# Fitting a minibinder to an HNH domain-containing protein

How does a small protein cover a surface that is partly greasy and partly charged? This site on an HNH domain-containing protein from Pseudomonadota mixes hydrophobic side chains, which favour burial, with acidic groups and exposed backbone, which need water or a polar partner.

Target sequence: MRYVVKNQEPESFAAWKKLANRDWKPSYQDLMNPEKKELHGSLVAEQGGTCCYCGREIDLADSHVEHFVPQASAPDQALDYENLHASCIRERSPNLPLHCGHAKEEELDQALCISPLDPTCEQRFKYALDGAVLAADPADESAAYMIKLLQLGIPSLRNRRQAVLEGVFDNAFLESATSAELETIRTVYRTRDNAGHFADFAHVVARFAEQLAQP

Starting minibinder, 67 residues: SEEEAFEEFKKEIKRLVKERKITKLKLTDPFIVVLHLKFLRFAEKNPSLTVEEQLEGFVDVIEEALK

Computed backbone of the complex, before any changes:
Amino acid sequence: MRYVVKNQEPESFAAWKKLANRDWKPSYQDLMNPEKKELHGSLVAEQGGTCCYCGREIDLADSHVEHFVPQASAPDQALDYENLHASCIRERSPNLPLHCGHAKEEELDQALCISPLDPTCEQRFKYALDGAVLAADPADESAAYMIKLLQLGIPSLRNRRQAVLEGVFDNAFLESATSAELETIRTVYRTRDNAGHFADFAHVVARFAEQLAQP
Amino acid sequence: SEEEAFEEFKKEIKRLVKERKITKLKLTDPFIVVLHLKFLRFAEKNPSLTVEEQLEGFVDVIEEALK
Repeated sequence: MRYVVKNQEPESFAAWKKLANRDWKPSYQDLMNPEKKELHGSLVAEQGGTCCYCGREIDLADSHVEHFVPQASAPDQALDYENLHASCIRERSPNLPLHCGHAKEEELDQALCISPLDPTCEQRFKYALDGAVLAADPADESAAYMIKLLQLGIPSLRNRRQAVLEGVFDNAFLESATSAELETIRTVYRTRDNAGHFADFAHVVARFAEQLAQP
Repeated sequence: SEEEAFEEFKKEIKRLVKERKITKLKLTDPFIVVLHLKFLRFAEKNPSLTVEEQLEGFVDVIEEALK
């Protein structure tokens, strides 16, 4: 999971919600373009073009608007901007293994969950060089819950994390990396580029650099 | 992509080599920053090579690694 800092909601989305009156209350199902596309674009942009759960690169075409607290369980939160994120893969394929928002669907145990809005959420997970994801603390039931709920351990995500980590942390680098080099990697992988984007699985690279600095 | 980052790194570092300013890379792409760190380590470990030879040797290492 990656930490998401929320911007102000799009003015068009806020204005659309203000159309409510005594005879009509907006629902998420009533949300149409251009307001829906503008909402979705704002979520992708504030996340630096990465999925709120796995952290892969996304754009409008390969992502969807995700309700962290599901609509079915909390309809009063369905239009709350802080409950809305962008999650990878636009439409699920019935023949492919699901992950992130598509694996979660309408499930969330609010007593166990970890929110992308929690500034400590990234430290609750750790990664192996082979792309495996684990609870940083083996006793952290919430981290284990989120890994299972979001299917963050599936081979497709594991293989992508492995490729990114091995591209940065080759054997020669791992044998002699200095604290200053690890801090540089942590910082640049947590910094947006000139277009406002994070690199593919950037939070994973930054987190692994932290793990190496804390032997 | 890592291949695109490597091509951009090669272009900029060749310019810095000509200017003798190899520590002054200003590109912010995080993989380019990683390549720069690795290049500076390669140069430090090969002090008998010219900076042009250091860059050529480093490029060969990275090209092999990207296969």

However plausible they look, all the structures and binding effects here are computed, not measured. Each design is made from the best design so far, and its edits carry forward only if it improves on it.

## Design 1

Problem: How does the Glu2His and Lys45Gln variant fare against the starting design?

Solution: About equally, by prediction. In the binder's first helix, His2 rests against target Val164 and Gly167, where glutamate only grazes Ala163 and Gly167. Gln45 gives up a faint touch on target Ser176. Neither edit is kept.

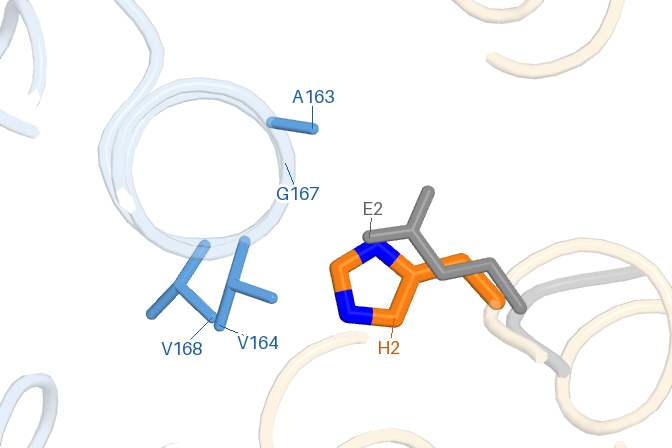
Glu2His near target Ala163, Val164 and Gly167, with the old side chain gray, the new one orange and target residues blue. Throughout, dashed lines are the polar contacts of just the one model drawn; the text goes by what most predictions agree on, which may be fewer bonds.

## Design 2

Problem: Should I expect Phe31Tyr with Leu37Ser to leave binding intact?

Solution: Expect a large change for the worse. In the binder's second helix, Phe31 lies against target Gly167, and Leu37 against target Glu181 and Thr184. The variant cannot be placed reliably. Both edits add hydroxyls, which may be costly to bury, but their effects are not separated.

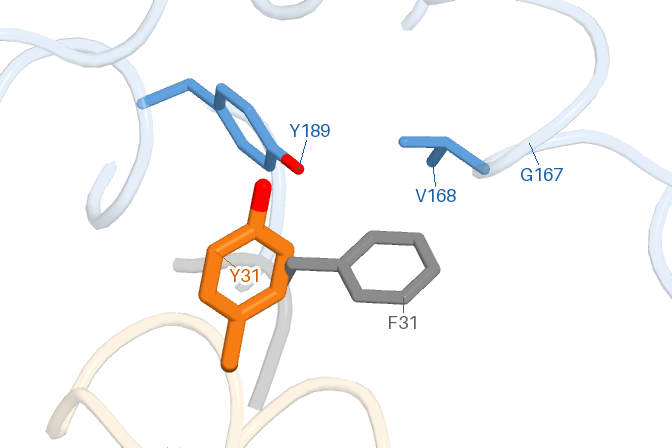
Phe31Tyr overlaid on the earlier pose, near target Gly167, Val168 and Tyr189.

## Design 3

Problem: After Pro30Asp and Arg41Val, how well does the binder bind?

Solution: Probably far less well, with no dependable bound arrangement predicted. Pro30 sits on target Val188 and Tyr189, a likely poor home for a charge. Arg41 lies against target Phe173, hydrogen-bonds to Ser176 and forms a salt bridge with Glu181; valine cannot supply those polar links.

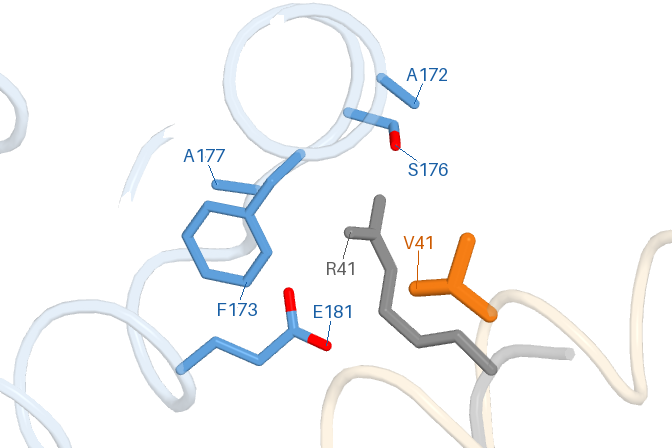
Arg41Val overlaid on the earlier pose, near target Phe173, Ser176 and Glu181.

## Design 4

Problem: What is the effect of Pro30Phe with Val34Tyr?

Solution: Strongly unfavourable, as modelled. Pro30 meets target Val188 and Tyr189, while Val34 nestles against target Val168 and Ile185. The variant has no convincing placement, perhaps because aromatic rings crowd this close-fitting face.

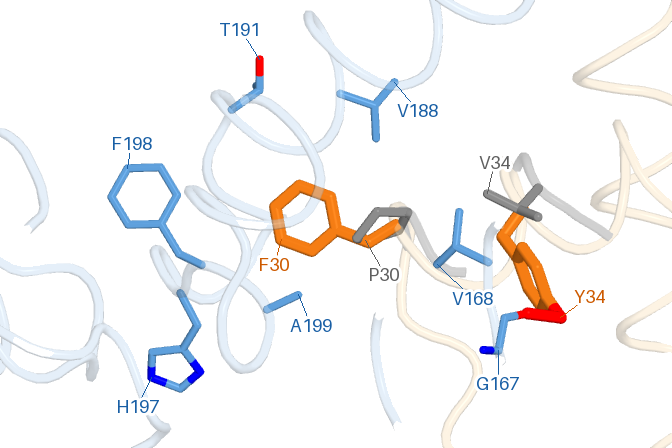
Pro30Phe and Val34Tyr, with target Val168, Val188 and Phe198.

## Design 5

Problem: I'm deciding whether to order Phe31Leu. Does it bind better or worse?

Solution: Worse; predicted binding drops. Phenylalanine covers target Gly167, whereas leucine merely brushes target Tyr189. Glycine leaves the helix backbone exposed, and a flat ring probably covers it better than a branched chain.

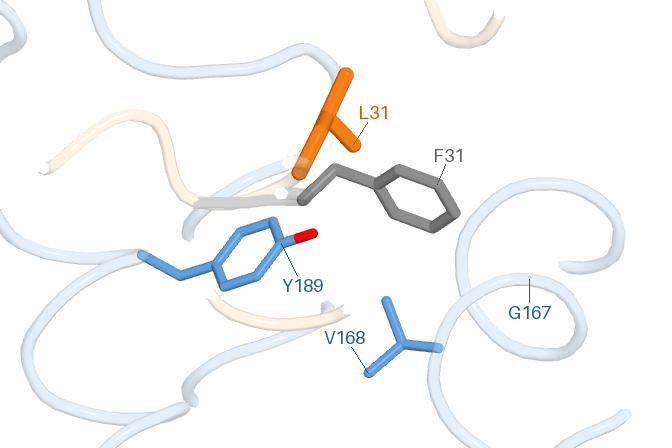
Phe31Leu near target Gly167, Val168 and Tyr189.

## Design 6

Problem: Briefly, how does Pro30Ala fare?

Solution: Far better in the prediction, becoming the best design so far. Alanine touches the same target residues as proline, Val188 and Tyr189, so these contacts alone do not explain the gain. Elsewhere, binder Lys26 gains a salt bridge with target Glu57, binder Thr28 reaches target Ala199, and binder Val34 meets target Tyr189. Removing the rigid ring may let the helix and preceding loop settle more snugly.

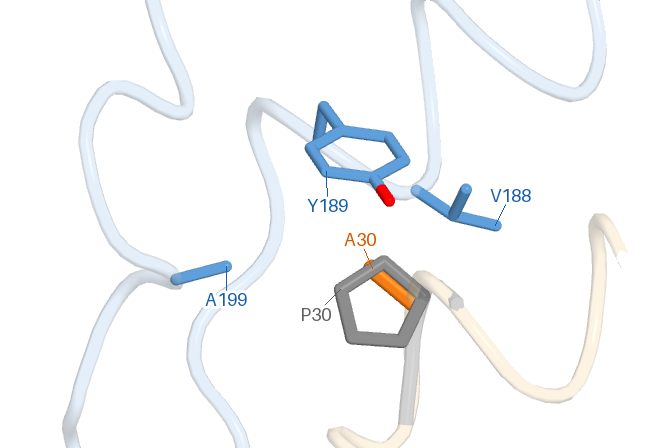
Pro30Ala near target Val188, Tyr189 and Ala199.

## Design 7

Problem: Should I expect Lys26Leu with Leu37Val to change binding?

Solution: Yes, expect it to be much worse. Leu26 cannot keep the salt bridge to target Glu57. Leu37 now touches target Glu181 and Ile185, but the shorter valine reaches only Glu181. Binder Thr28 also leaves target Ala199, and binder Asp29 approaches target Asp193, where like charges may repel.

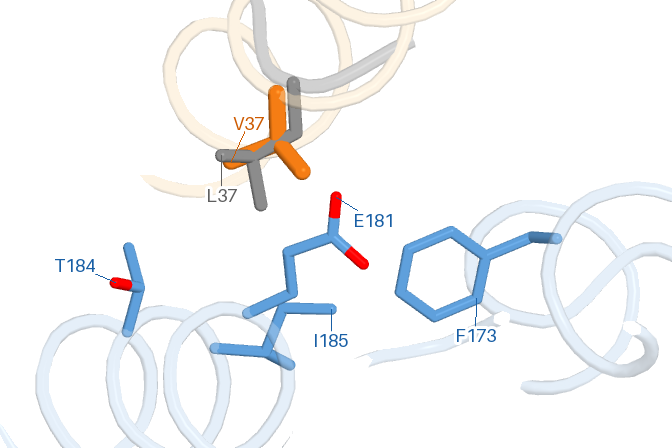
Leu37Val near target Phe173, Glu181, Thr184 and Ile185.

## Design 8

Problem: After Asp29Asn and Phe31Arg, how well does it bind?

Solution: Much less well, by prediction. Position 29 only skims the target in either form. Phe31, now resting on target Val168, gives way to an arginine that contacts target Gly167 and hydrogen-bonds to its backbone. Binder Leu37 gains target Thr184, while binder Thr28 loses target Ala199. The new bond may not repay the lost hydrophobic cover.

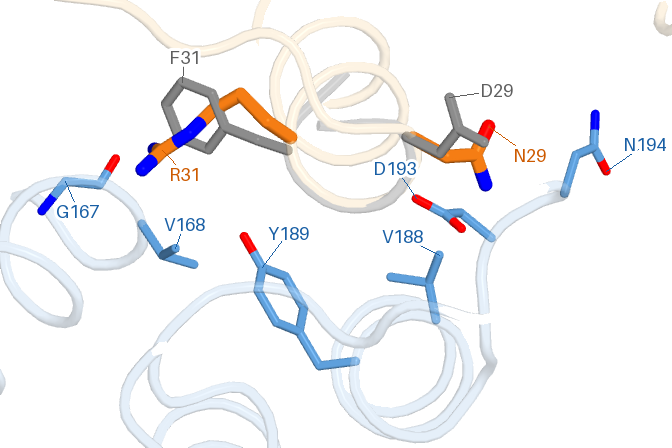
Phe31Arg and Asp29Asn, with target Gly167, Val168, Val188 and Asp193.

## Design 9

Problem: How would you characterise Asp29Asn with Ala30Gly?

Solution: Very unfavourable: predicted binding suffers, and no trustworthy complex emerges. Asp29 only grazes target Asp193 and Asn194, while Ala30 sits on target Val188 and Tyr189. Glycine removes that methyl and may loosen the helix, though Asp29Asn could share the blame.

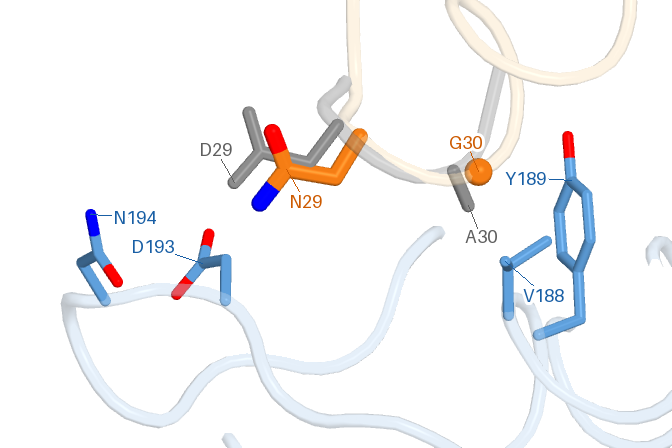
Ala30Gly and Asp29Asn overlaid on the earlier pose, near target Val188, Tyr189 and Asp193.

## Design 10

Problem: If I order Thr28His with Leu37Phe, is binding better or worse?

Solution: Better; predicted binding improves, and both edits join Ala30 in the best design so far. Thr28 touches only target Ala199, whereas His28 fits against the target loop at Asp193, Phe198 and Ala199 and hydrogen-bonds to the backbone of His197 and Ala199. Phe37 keeps target Glu181 and Ile185 and adds Phe173 and Thr184. Binder Val34 and Arg41 lose packing against target Tyr189 and Ser176, respectively. Broader coverage by either ring, or both, may explain the gain.

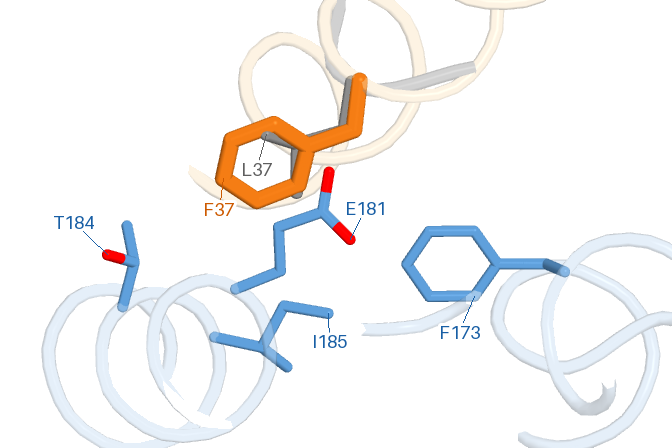
Leu37Phe near target Phe173, Glu181, Thr184 and Ile185.

## Design 11

Problem: How does Lys38Ile with Arg41Trp compare with the best design so far?

Solution: It is predicted to fare far worse, with no settled placement. Lys38 hydrogen-bonds to the backbone of target Gly167 and Val168 and pairs with Asp170. Arg41 bonds to target Ser176 and Glu181, and both lean on target Phe173. Hydrophobic replacements probably leave the polar groups without partners.

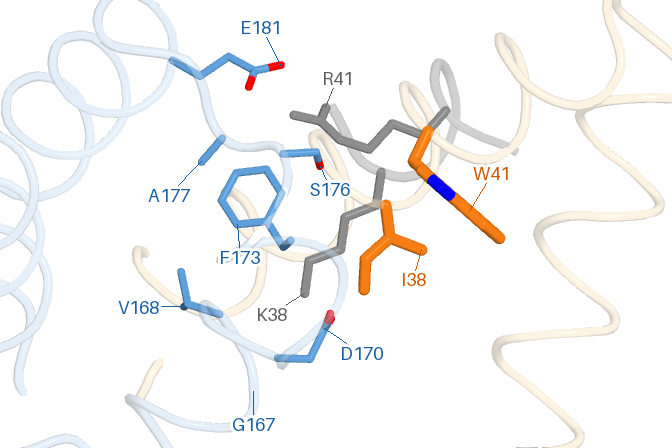
Arg41Trp and Lys38Ile overlaid on the earlier pose, near target Asp170, Phe173 and Glu181.

## Design 12

Problem: Should I expect Lys26Arg to leave binding intact?

Solution: Yes, predicted binding is about the same. Arginine preserves the salt bridge to target Glu57, suggesting that either positive side chain serves. Binder Arg41 regains packing against target Ser176 without evident benefit, and Lys26 stays.

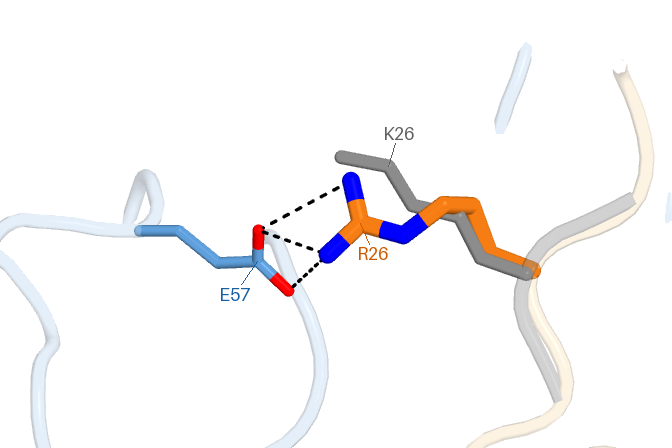
Lys26Arg near target Glu57.

## Design 13

Problem: After His28Asn and Phe37Lys, how well does it bind?

Solution: Probably far less well; the modelled binder finds no reliable seat. Asparagine may not reproduce histidine's fit against target His197 to Ala199. Lysine brings a charge where phenylalanine covers hydrophobic target Phe173 and Ile185. Either edit could be responsible.

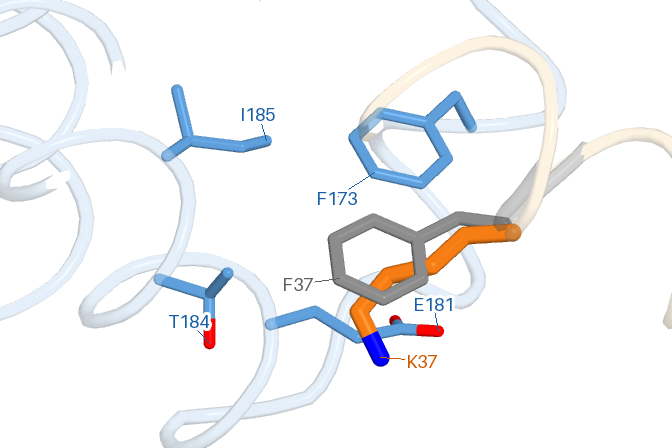
Phe37Lys overlaid on the earlier pose, near target Phe173, Glu181 and Ile185.

## Design 14

Problem: What effect do Ala30Met and Phe37Tyr have together?

Solution: A strongly unfavourable one, as computed, leaving the bound arrangement uncertain. Methionine may be too long for alanine's space against target Val188 and Tyr189. Tyrosine could bury an unpartnered hydroxyl near target Phe173 and Ile185.

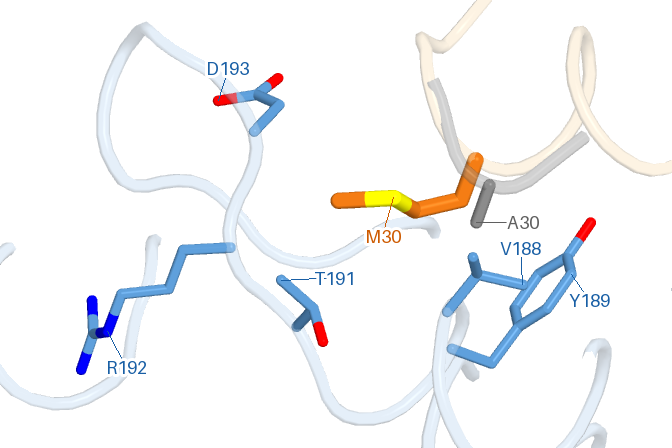
Ala30Met with target Val188, Tyr189 and Thr191.

## Design 15

Problem: Before I order His28Phe with Arg41Met, does it bind better or worse?

Solution: Far worse by prediction, with no credible docking. Phenylalanine keeps a ring but cannot make histidine's hydrogen bonds to target His197 and Ala199. Methionine keeps a long chain but lacks arginine's charge for target Glu181. Similar shape seems insufficient in at least one place.

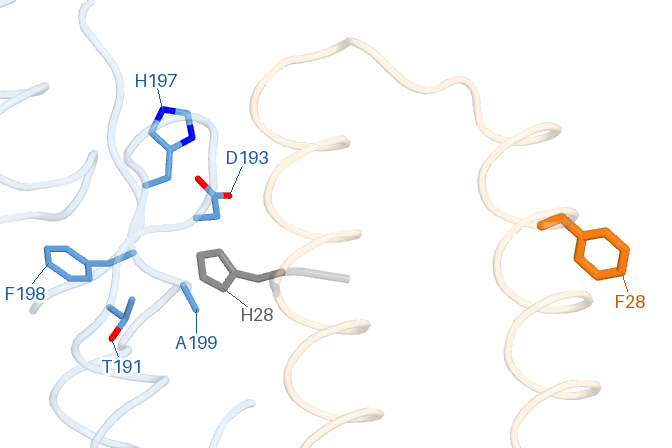
His28Phe overlaid on the earlier pose, near target Asp193, His197, Phe198 and Ala199.

## Design 16

Problem: How does Arg41Ala fare?

Solution: Far worse, as modelled. Arginine's contacts with target Phe173, Ser176 and Glu181 vanish, alanine makes no lasting replacement, and the binder shifts. This lone edit suggests that Arg41 anchors the helix.

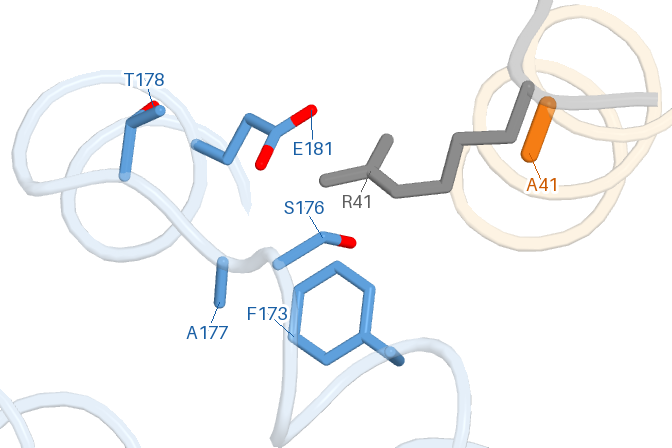
Arg41Ala with target Phe173, Ser176 and Glu181.

## Design 17

Problem: Should I expect Arg41Ser to change binding?

Solution: Yes, expect a large change for the worse. Serine holds none of arginine's partners, and binder Phe37 loses target Ile185. Polarity alone seems inadequate without reach and positive charge.

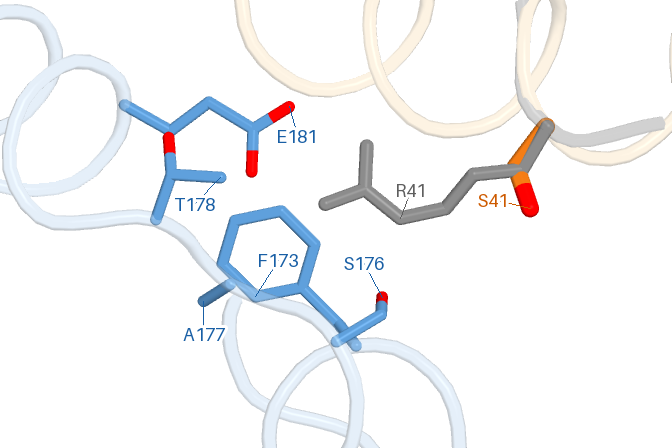
Arg41Ser with target Phe173, Ser176 and Glu181.

## What this target wants

The best design overall is Design 10, which carries Thr28His, Pro30Ala and Leu37Phe and is predicted to bind far better than the start.

Final sequence: SEEEAFEEFKKEIKRLVKERKITKLKLHDAFIVVLHFKFLRFAEKNPSLTVEEQLEGFVDVIEEALK

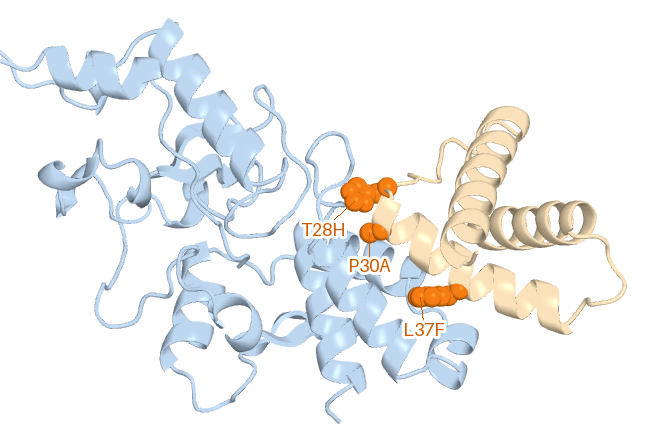
The final complex, with the target pale blue, the binder pale orange and side chains that differ from the start as orange spheres.

The predictions favour a binder helix with a closely fitted hydrophobic face. Alanine at 30, the clearest single gain, suits target Val188 and Tyr189. Phenylalanine at 31 covers target Gly167 and Val168, and valines at 33 and 34 meet target Val188, Val168 and Ile185. Phenylalanine at 37 and histidine at 28 are favoured as a pair, one spanning target Phe173 and Ile185, the other bonding to target loop backbone.

Around this face, the predictions favour long, positive side chains: lysine or arginine at 26 for target Glu57, lysine at 38 for target Asp170, and arginine at 41 for target Glu181, the only one whose loss is tested alone.

They argue against shortening Arg41 or placing leucine at 31. With less certainty, since the edits come in pairs, they also disfavour bulk, charge or glycine at 30, tyrosine at 34, small or polar residues at 37, and hydrophobic replacements for the polar anchors.